Antibody Fv design against a Caulobacter DUF2188 domain-containing protein

Target sequence: MPAASRNDVSRTVSTFPAVSLLRIEPLNGGWVLFCDRNALAQIFRSGAEAERQARRQARVLASCGFVPRLAVVDRAGNLTRVRL

Starting Fv: VH: QVQLTESGPGLVAPSQSLSITCTVSGFSLMFSYIHWVRQPPGKGLEWLVVIRYAGKKHYNSALKSRLSISKDNSKSQVFLKMNSLQTDDTAMYYCAREGEDGYWGQGTTLTVSS VL: DIELTQSPATLSVTPGDSVSLSCRASQSIDYALHWYQQKSHESPRLLIKYTESSLSGIPSRFSGSGSGTDFTLSINSVETEDFGMYFCQQGQRVPYTFGGGTKLEIK

This is the structural model for those sequences.
């Protein structure tokens, strides 16, 4: 008998949109933006600039088929979602 | 390639202090988050502390008075210290890198016993 | 502190069964819930971060869902290597607490 002997062969594996995680965190004298799809962190002098870049990256990720999520970590380590 | 390795004293008497070192390789400690987590024998996980890039720290409030954490970026080492040890501090102690891949060390056992 | 309650404490199943593991938070943690597997004598292994995002190399039979206070780890068609402990952890607020765990064991 063939190795694929039943109807379980060739069923297309559905790919769901993958979530991509963006996180903005405080530094002394600035802000850092992390993206789980990018190995390098980006540093900004202002939180507004970090958020603007995060939204720009989110649009690129969405155009590539990801579902972007953005969060900010405050100085106490607490996470807050930022709506995109 | 990413590796974390804990080393500590193994056995310590009650009321003494614990000092454990996490040595890392394959990544830059300067911009990484390192967590310490412990697990008493046969029990669950307890989060202790994080040291973030640029040295910012957050502690489990239940243990904050007894814990300190520091790092030396040039030696790729993170240091955990805990004072006033008691027998219920007996556990496996892990360091772990926060991130997309969630790397953990193999852990080091601490036994607090007379 | 945010308490995470995992249920059931133990699941006894036969390989090939599908199971769901529950994690309930004492207050909203939005989507900041992570799942770990720990086999005997091993370090914890991160399976799922932020509710539903699988790490590279995690078998597709593992999936996460939920939001707010109620979260689920699903294992479709349990394999023999899946037996062990499963922990949830919240990343919303310091301290980043763990649940008490669910033991998945062979029936």

The site comprised strand residues, including Val19, Leu21, Arg23, Glu25, Leu27, Val32, Leu79 and Arg81, and loop residues, including Asp36, Arg37, Arg75 and Ala76. Heavy and light chain residues carry the prefixes H: and L:, target residues have none, and numbering is sequential along each chain.

All structures and binding effects were computed, not measured. Each variant was built on and compared with the parent, the best design at that point.

1. H:K56R with L:Y96N left predicted affinity about the same, and the parent was kept. In CDR-H2, H:Lys56 had grazed Arg75, and arginine put a like charge close to it. In CDR-L3, asparagine lost the hydrogen bond from L:Tyr96 to the Gly77 backbone. The pose shifted and H:Glu100 gained a salt bridge to Arg37, which may have offset these costs.

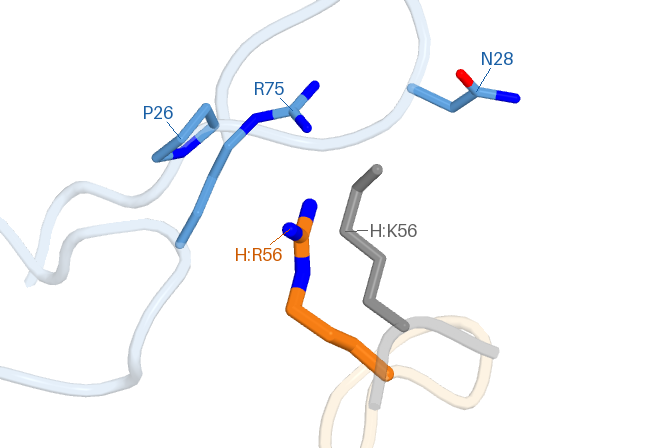
H:K56R near Pro26, Asn28 and Arg75, with the old side chain gray, the new one orange and target residues blue. Each close-up shows one of several predicted models, with close polar atoms joined by dashes; the text follows the consensus of the predictions, so the two can differ.

2. H:E98G with L:S53G scored level with the parent and was not adopted. Glycine removed the CDR-H3 salt bridge to Arg23, but in a shifted pose H:Glu100 paired with that arginine instead, a plausible compensation. L:Gly53 only brushed Val19, as serine had.

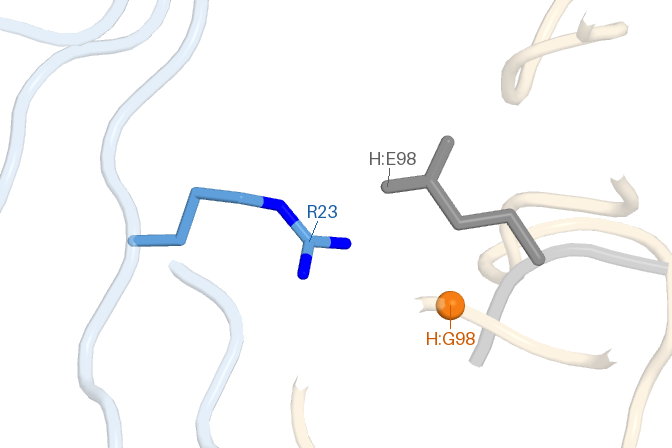
H:E98G beside Arg23.

3. H:Y33W with H:K56I was predicted to strengthen binding and became the parent. In CDR-H1, H:Tyr33 had packed against and hydrogen bonded to Glu25. Tryptophan did both and also reached Arg23 and Val73, as suits a broader ring that still carries a donor. H:Ile56 made only glancing contact but removed a positive charge near Arg75. The pose moved, and H:Arg52 gained hydrogen bonds to the Val73 and Asp74 backbone. Either mutation could have contributed.

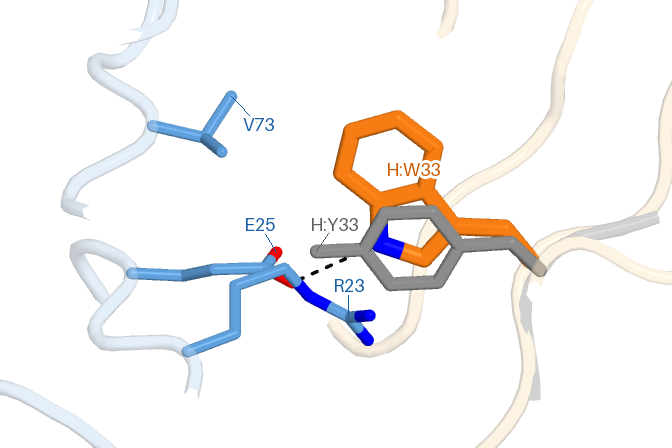
H:Y33W with Arg23, Glu25 and Val73, the old binder laid onto the new pose.

4. With H:Y53F and L:Y31F, the modelled interface improved, and both were carried forward. H:Phe53 lay against Leu27 and Val32 just as tyrosine had. In CDR-L1, L:Phe31 kept its contacts with Leu79 and Arg81 and added Leu21 and Arg69. Leucines and the aliphatic stems of arginines suit a nonpolar ring, so shedding the hydroxyl may have allowed a closer fit, although neither mutation was tested alone.

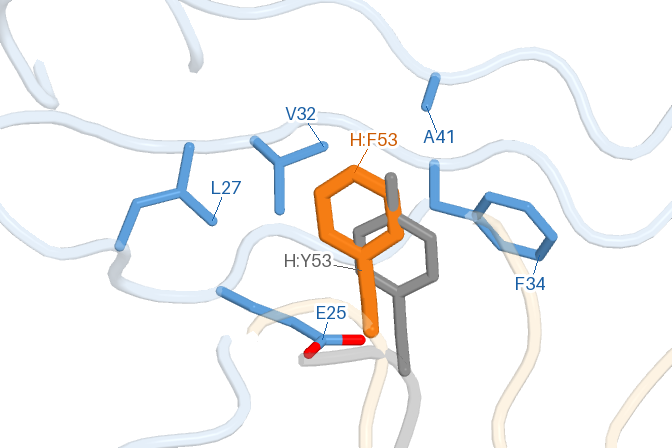
H:Y53F among Glu25, Leu27, Val32, Phe34 and Ala41.

5. Predicted affinity fell with H:R52L and H:E100Q, and the parent stayed. In CDR-H2, H:Arg52 had formed a salt bridge with Glu25 while hydrogen bonding to the Val73 and Asp74 backbone. Leucine, shorter and nonpolar, made no lasting contact. H:Gln100 relieved a like-charge approach to Asp36 but gave up the salt bridge to Arg37. The lost charge pairs probably outweighed that relief.

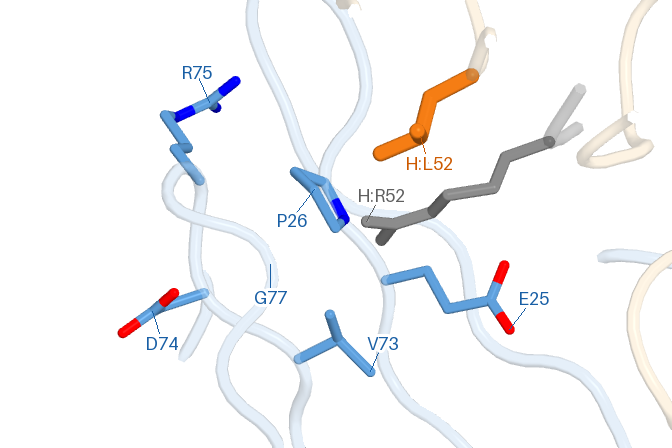
H:R52L near Glu25, Val73 and Asp74.

6. H:R52W with H:F53R was expected to reduce affinity and was dropped. In a shifted pose, tryptophan lay against Pro26, Val73, Arg75 and Gly77 without the old polar bonds. H:Arg53 took over the Glu25 salt bridge and touched Phe34, but left Leu27 and Val32. Moving the charge one position along apparently could not replace both the backbone bonds and the hydrophobic packing.

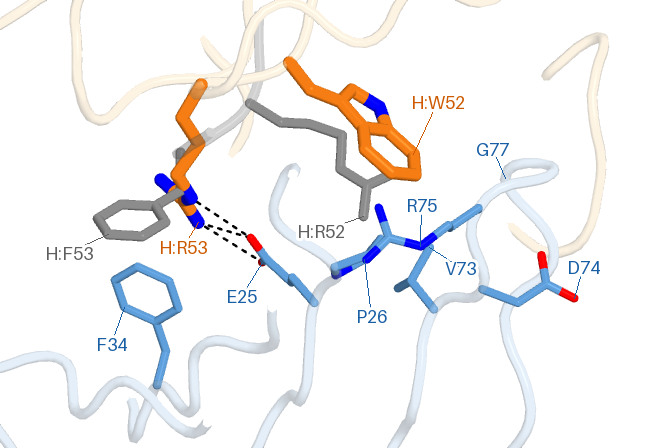
H:R52W and H:F53R near Glu25, Pro26, Phe34, Val73 and Arg75.

7. L:Q92V, L:R93P and L:Y96F together scored far below the parent and were discarded. L:Gln92 had bonded to the Leu79 backbone through both its main chain and side chain, whereas valine only packed there. L:Pro93, like the arginine before it, made marginal contact, and L:Phe96 had no hydroxyl for Gly77. Branched valine and rigid proline may have distorted CDR-L3 enough to undo its backbone pairing with the target strand.

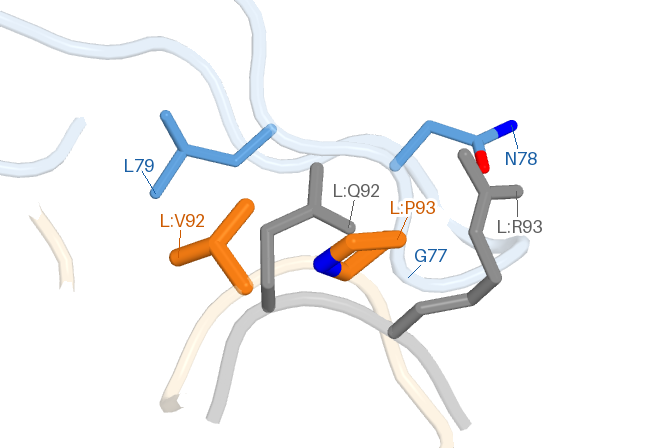
L:Q92V and L:R93P along Gly77, Asn78 and Leu79.

8. H:H58N, H:E100Y and L:A32V were expected to enhance affinity, and this variant became the parent. H:His58 had rested on Ala76 and Gly77, while the smaller asparagine hydrogen bonded to the backbone of Arg75 and Ala76. H:Tyr100 exchanged the Arg37 salt bridge for packing and replaced the like-charge approach to Asp36 with a backbone hydrogen bond. L:Val32 reached Leu79, which alanine had not, as L:Phe31 lost that contact. The backbone bonds of H:Arg52 now went to Asp74 and Arg75. No single mutation could be credited.

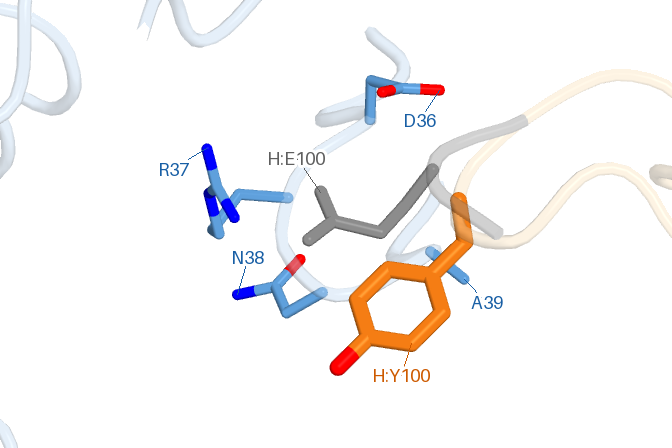
H:E100Y beside Asp36, Arg37, Asn38 and Ala39.

9. The modelled interface deteriorated with H:R52I and L:Y50F, so neither was kept. Isoleucine merely grazed Glu25, losing the salt bridge and the bonds to the Asp74 and Arg75 backbone. In CDR-L2, L:Phe50 covered Val19 and Leu21 as tyrosine had, making the loss of arginine the likelier cause.

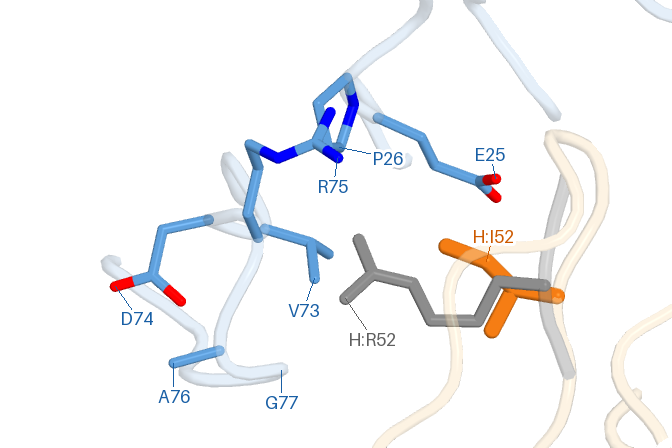
H:R52I near Glu25, Asp74 and Arg75.

10. H:S32Y with L:Q92K made little difference to predicted binding, and the parent remained. H:Tyr32 reached Phe34 and Ala39, where serine had had no steady partner. L:Lys92 preserved the main-chain bond to Leu79 and replaced packing with a further hydrogen bond to its backbone, suggesting that the pairing did not require glutamine. H:Tyr100 and L:Lys49 lost their bonds to Asp36 while L:Tyr50 gained one, so gains and losses may have cancelled.

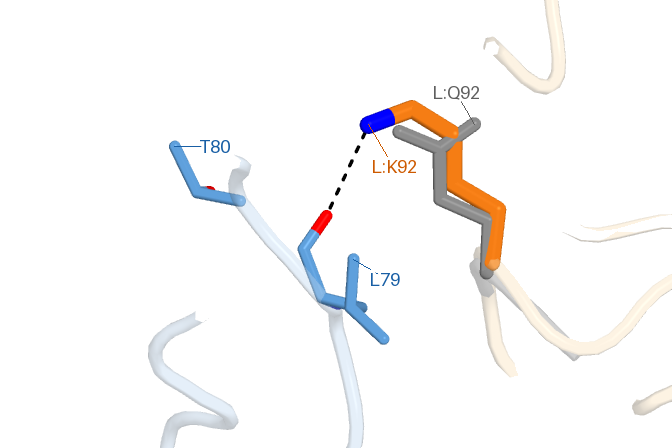
L:Q92K beside Leu79 and Thr80.

11. H:N58L, L:D30E and L:L55I were predicted to weaken binding sharply and were rejected. H:Leu58 packed against Ala76 but lacked the amide that had bonded to the Arg75 and Ala76 backbone. The longer L:Glu30 failed to keep the Arg81 salt bridge made by aspartate, and L:Phe31 also left Arg81. L:Ile55 gained a backbone hydrogen bond to Arg6, where leucine had made no steady contact. Disruption at both the loop and Arg81 probably accounted for the drop.

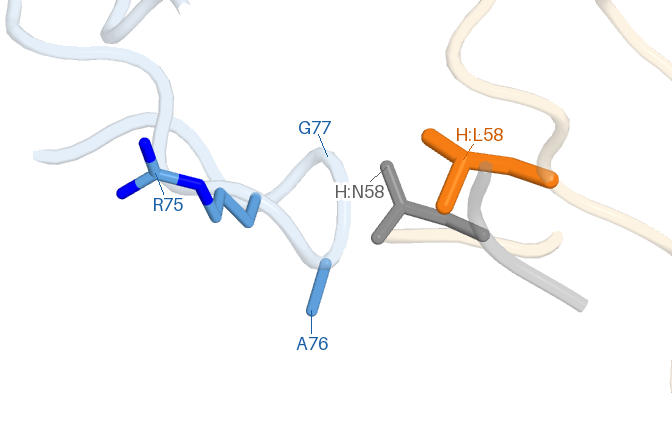
H:N58L beside Arg75, Ala76 and Gly77.

12. Predicted affinity held steady with H:F31V and L:Y96F, and the parent was retained. Valine touched Ala41 as phenylalanine had, so a ring seemed unnecessary there. L:Phe96 lost the hydrogen bond to Gly77 at no evident cost, which pointed to the mutations at L:92 and L:93 as the likelier trouble in variant 7.

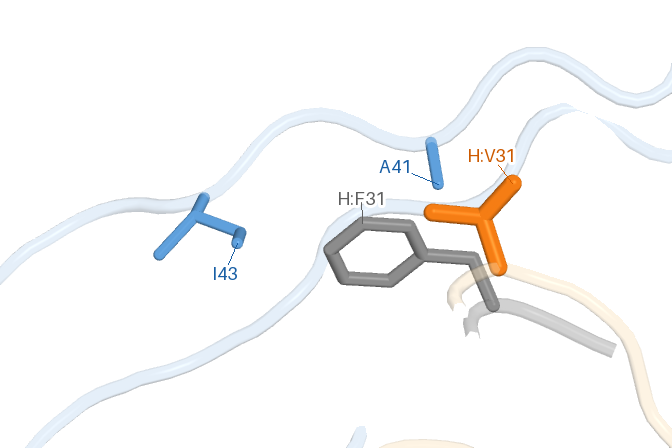
H:F31V near Ala41 and Ile43.

13. H:E98D with L:S54L scored about the same as the parent and was set aside. Aspartate formed a salt bridge with Arg23, which H:Glu98 only skimmed in this parent. Neither serine nor leucine at L:54 engaged the target. As in variant 2, the outcome seemed insensitive to whether H:98 paired with Arg23.

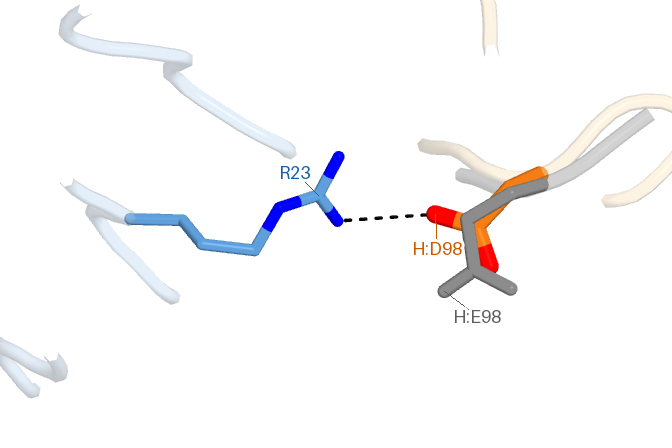
H:E98D beside Arg23.

14. H:F31W, H:R52N and H:Y100D lowered predicted affinity, leaving the parent in place. The pose shifted, and H:Trp31 met Ile43 in place of Ala41. H:Asn52 bonded to the Pro26 backbone but lost the arginine's links to Glu25, Asp74 and Arg75. H:Asp100 gave up the tyrosine's contacts and set a negative charge near Asp36. Both the lost salt bridge and this repulsion could have contributed.

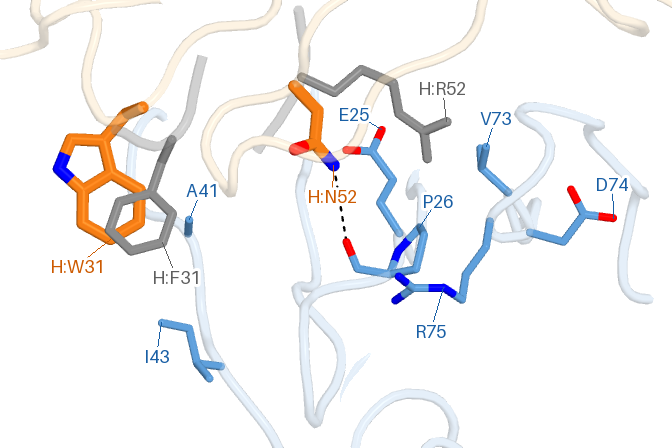
H:R52N and H:F31W with Glu25, Pro26, Ala41, Ile43, Asp74 and Arg75.

15. With H:Y100E and L:S54Q, the modelled interface neither improved nor deteriorated appreciably, and the parent stood. Glutamate lost the backbone bond to Asp36 but packed against Asp36 and Arg37 and restored the Arg37 salt bridge. L:Gln54 just brushed Phe16, where serine had no contact. This reversion suggested that the gain in variant 8 owed more to H:Asn58 or L:Val32 than to H:Tyr100.

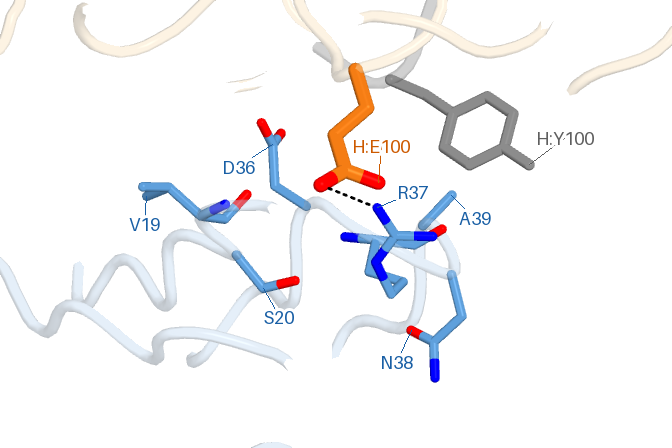
H:Y100E beside Asp36, Arg37 and Asn38.

16. H:R52T with L:R93I scored far below the parent and was not kept. Threonine lost all the steady contacts of H:Arg52, and L:Ile93 scarcely reached Asn78, against which arginine had packed. The pose shifted, and H:Trp33 left Arg23. Losing H:Arg52 again looked costly, and the CDR-L3 mutation may have deepened the fall.

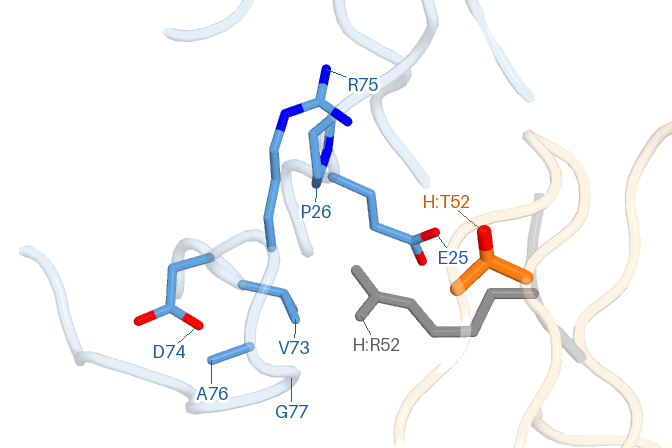
H:R52T near Glu25, Asp74 and Arg75.

The best design was variant 8, which carried H:Y33W, H:Y53F, H:K56I, H:H58N, H:E100Y, L:Y31F and L:A32V. It scored far above the starting Fv, and its interface was predicted with confidence.

Final Fv: VH: QVQLTESGPGLVAPSQSLSITCTVSGFSLMFSWIHWVRQPPGKGLEWLVVIRFAGIKNYNSALKSRLSISKDNSKSQVFLKMNSLQTDDTAMYYCAREGYDGYWGQGTTLTVSS VL: DIELTQSPATLSVTPGDSVSLSCRASQSIDFVLHWYQQKSHESPRLLIKYTESSLSGIPSRFSGSGSGTDFTLSINSVETEDFGMYFCQQGQRVPYTFGGGTKLEIK

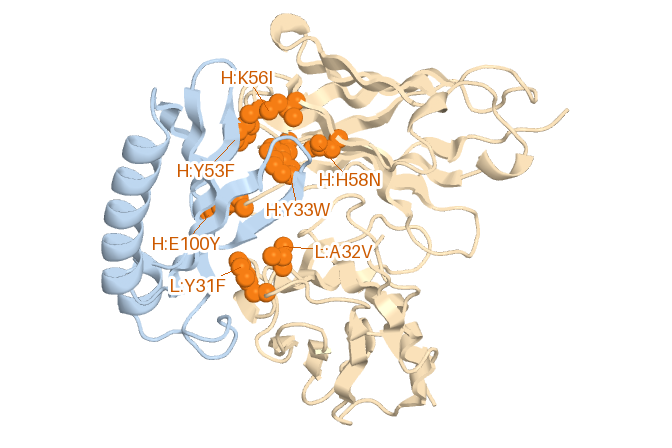
The final complex, with the target pale blue, the binder pale orange and side chains that differ from the start as orange spheres.

The predictions favored a polar anchor surrounded by hydrophobic packing. Most consistently they favored arginine at H:52, long enough to pair with Glu25 while bonding to the Asp74 and Arg75 backbone. Every variant that replaced it scored lower, though each carried other mutations. Next to it, the favored design had tryptophan at H:33 over Arg23, Glu25 and Val73, and a small amide at H:58 for the exposed loop backbone. Nonpolar side chains suited the strands: phenylalanine at H:53 on Leu27 and Val32, phenylalanine at L:31 on Leu21, Arg69 and Arg81, valine at L:32 on Leu79, and an aromatic at L:50 on Val19 and Leu21. The model also appeared to favor aspartate at L:30 opposite Arg81 and an intact main-chain bond from L:92 to Leu79.

H:31, H:98, L:54 and L:96 tolerated substitution, and H:100 accepted either tyrosine or glutamate. The changes to avoid, judging from combined mutations, were removing the charge at H:52 or moving it to H:53, placing leucine at H:58, lengthening the acid at L:30, and putting branched residues or proline at L:92 and L:93.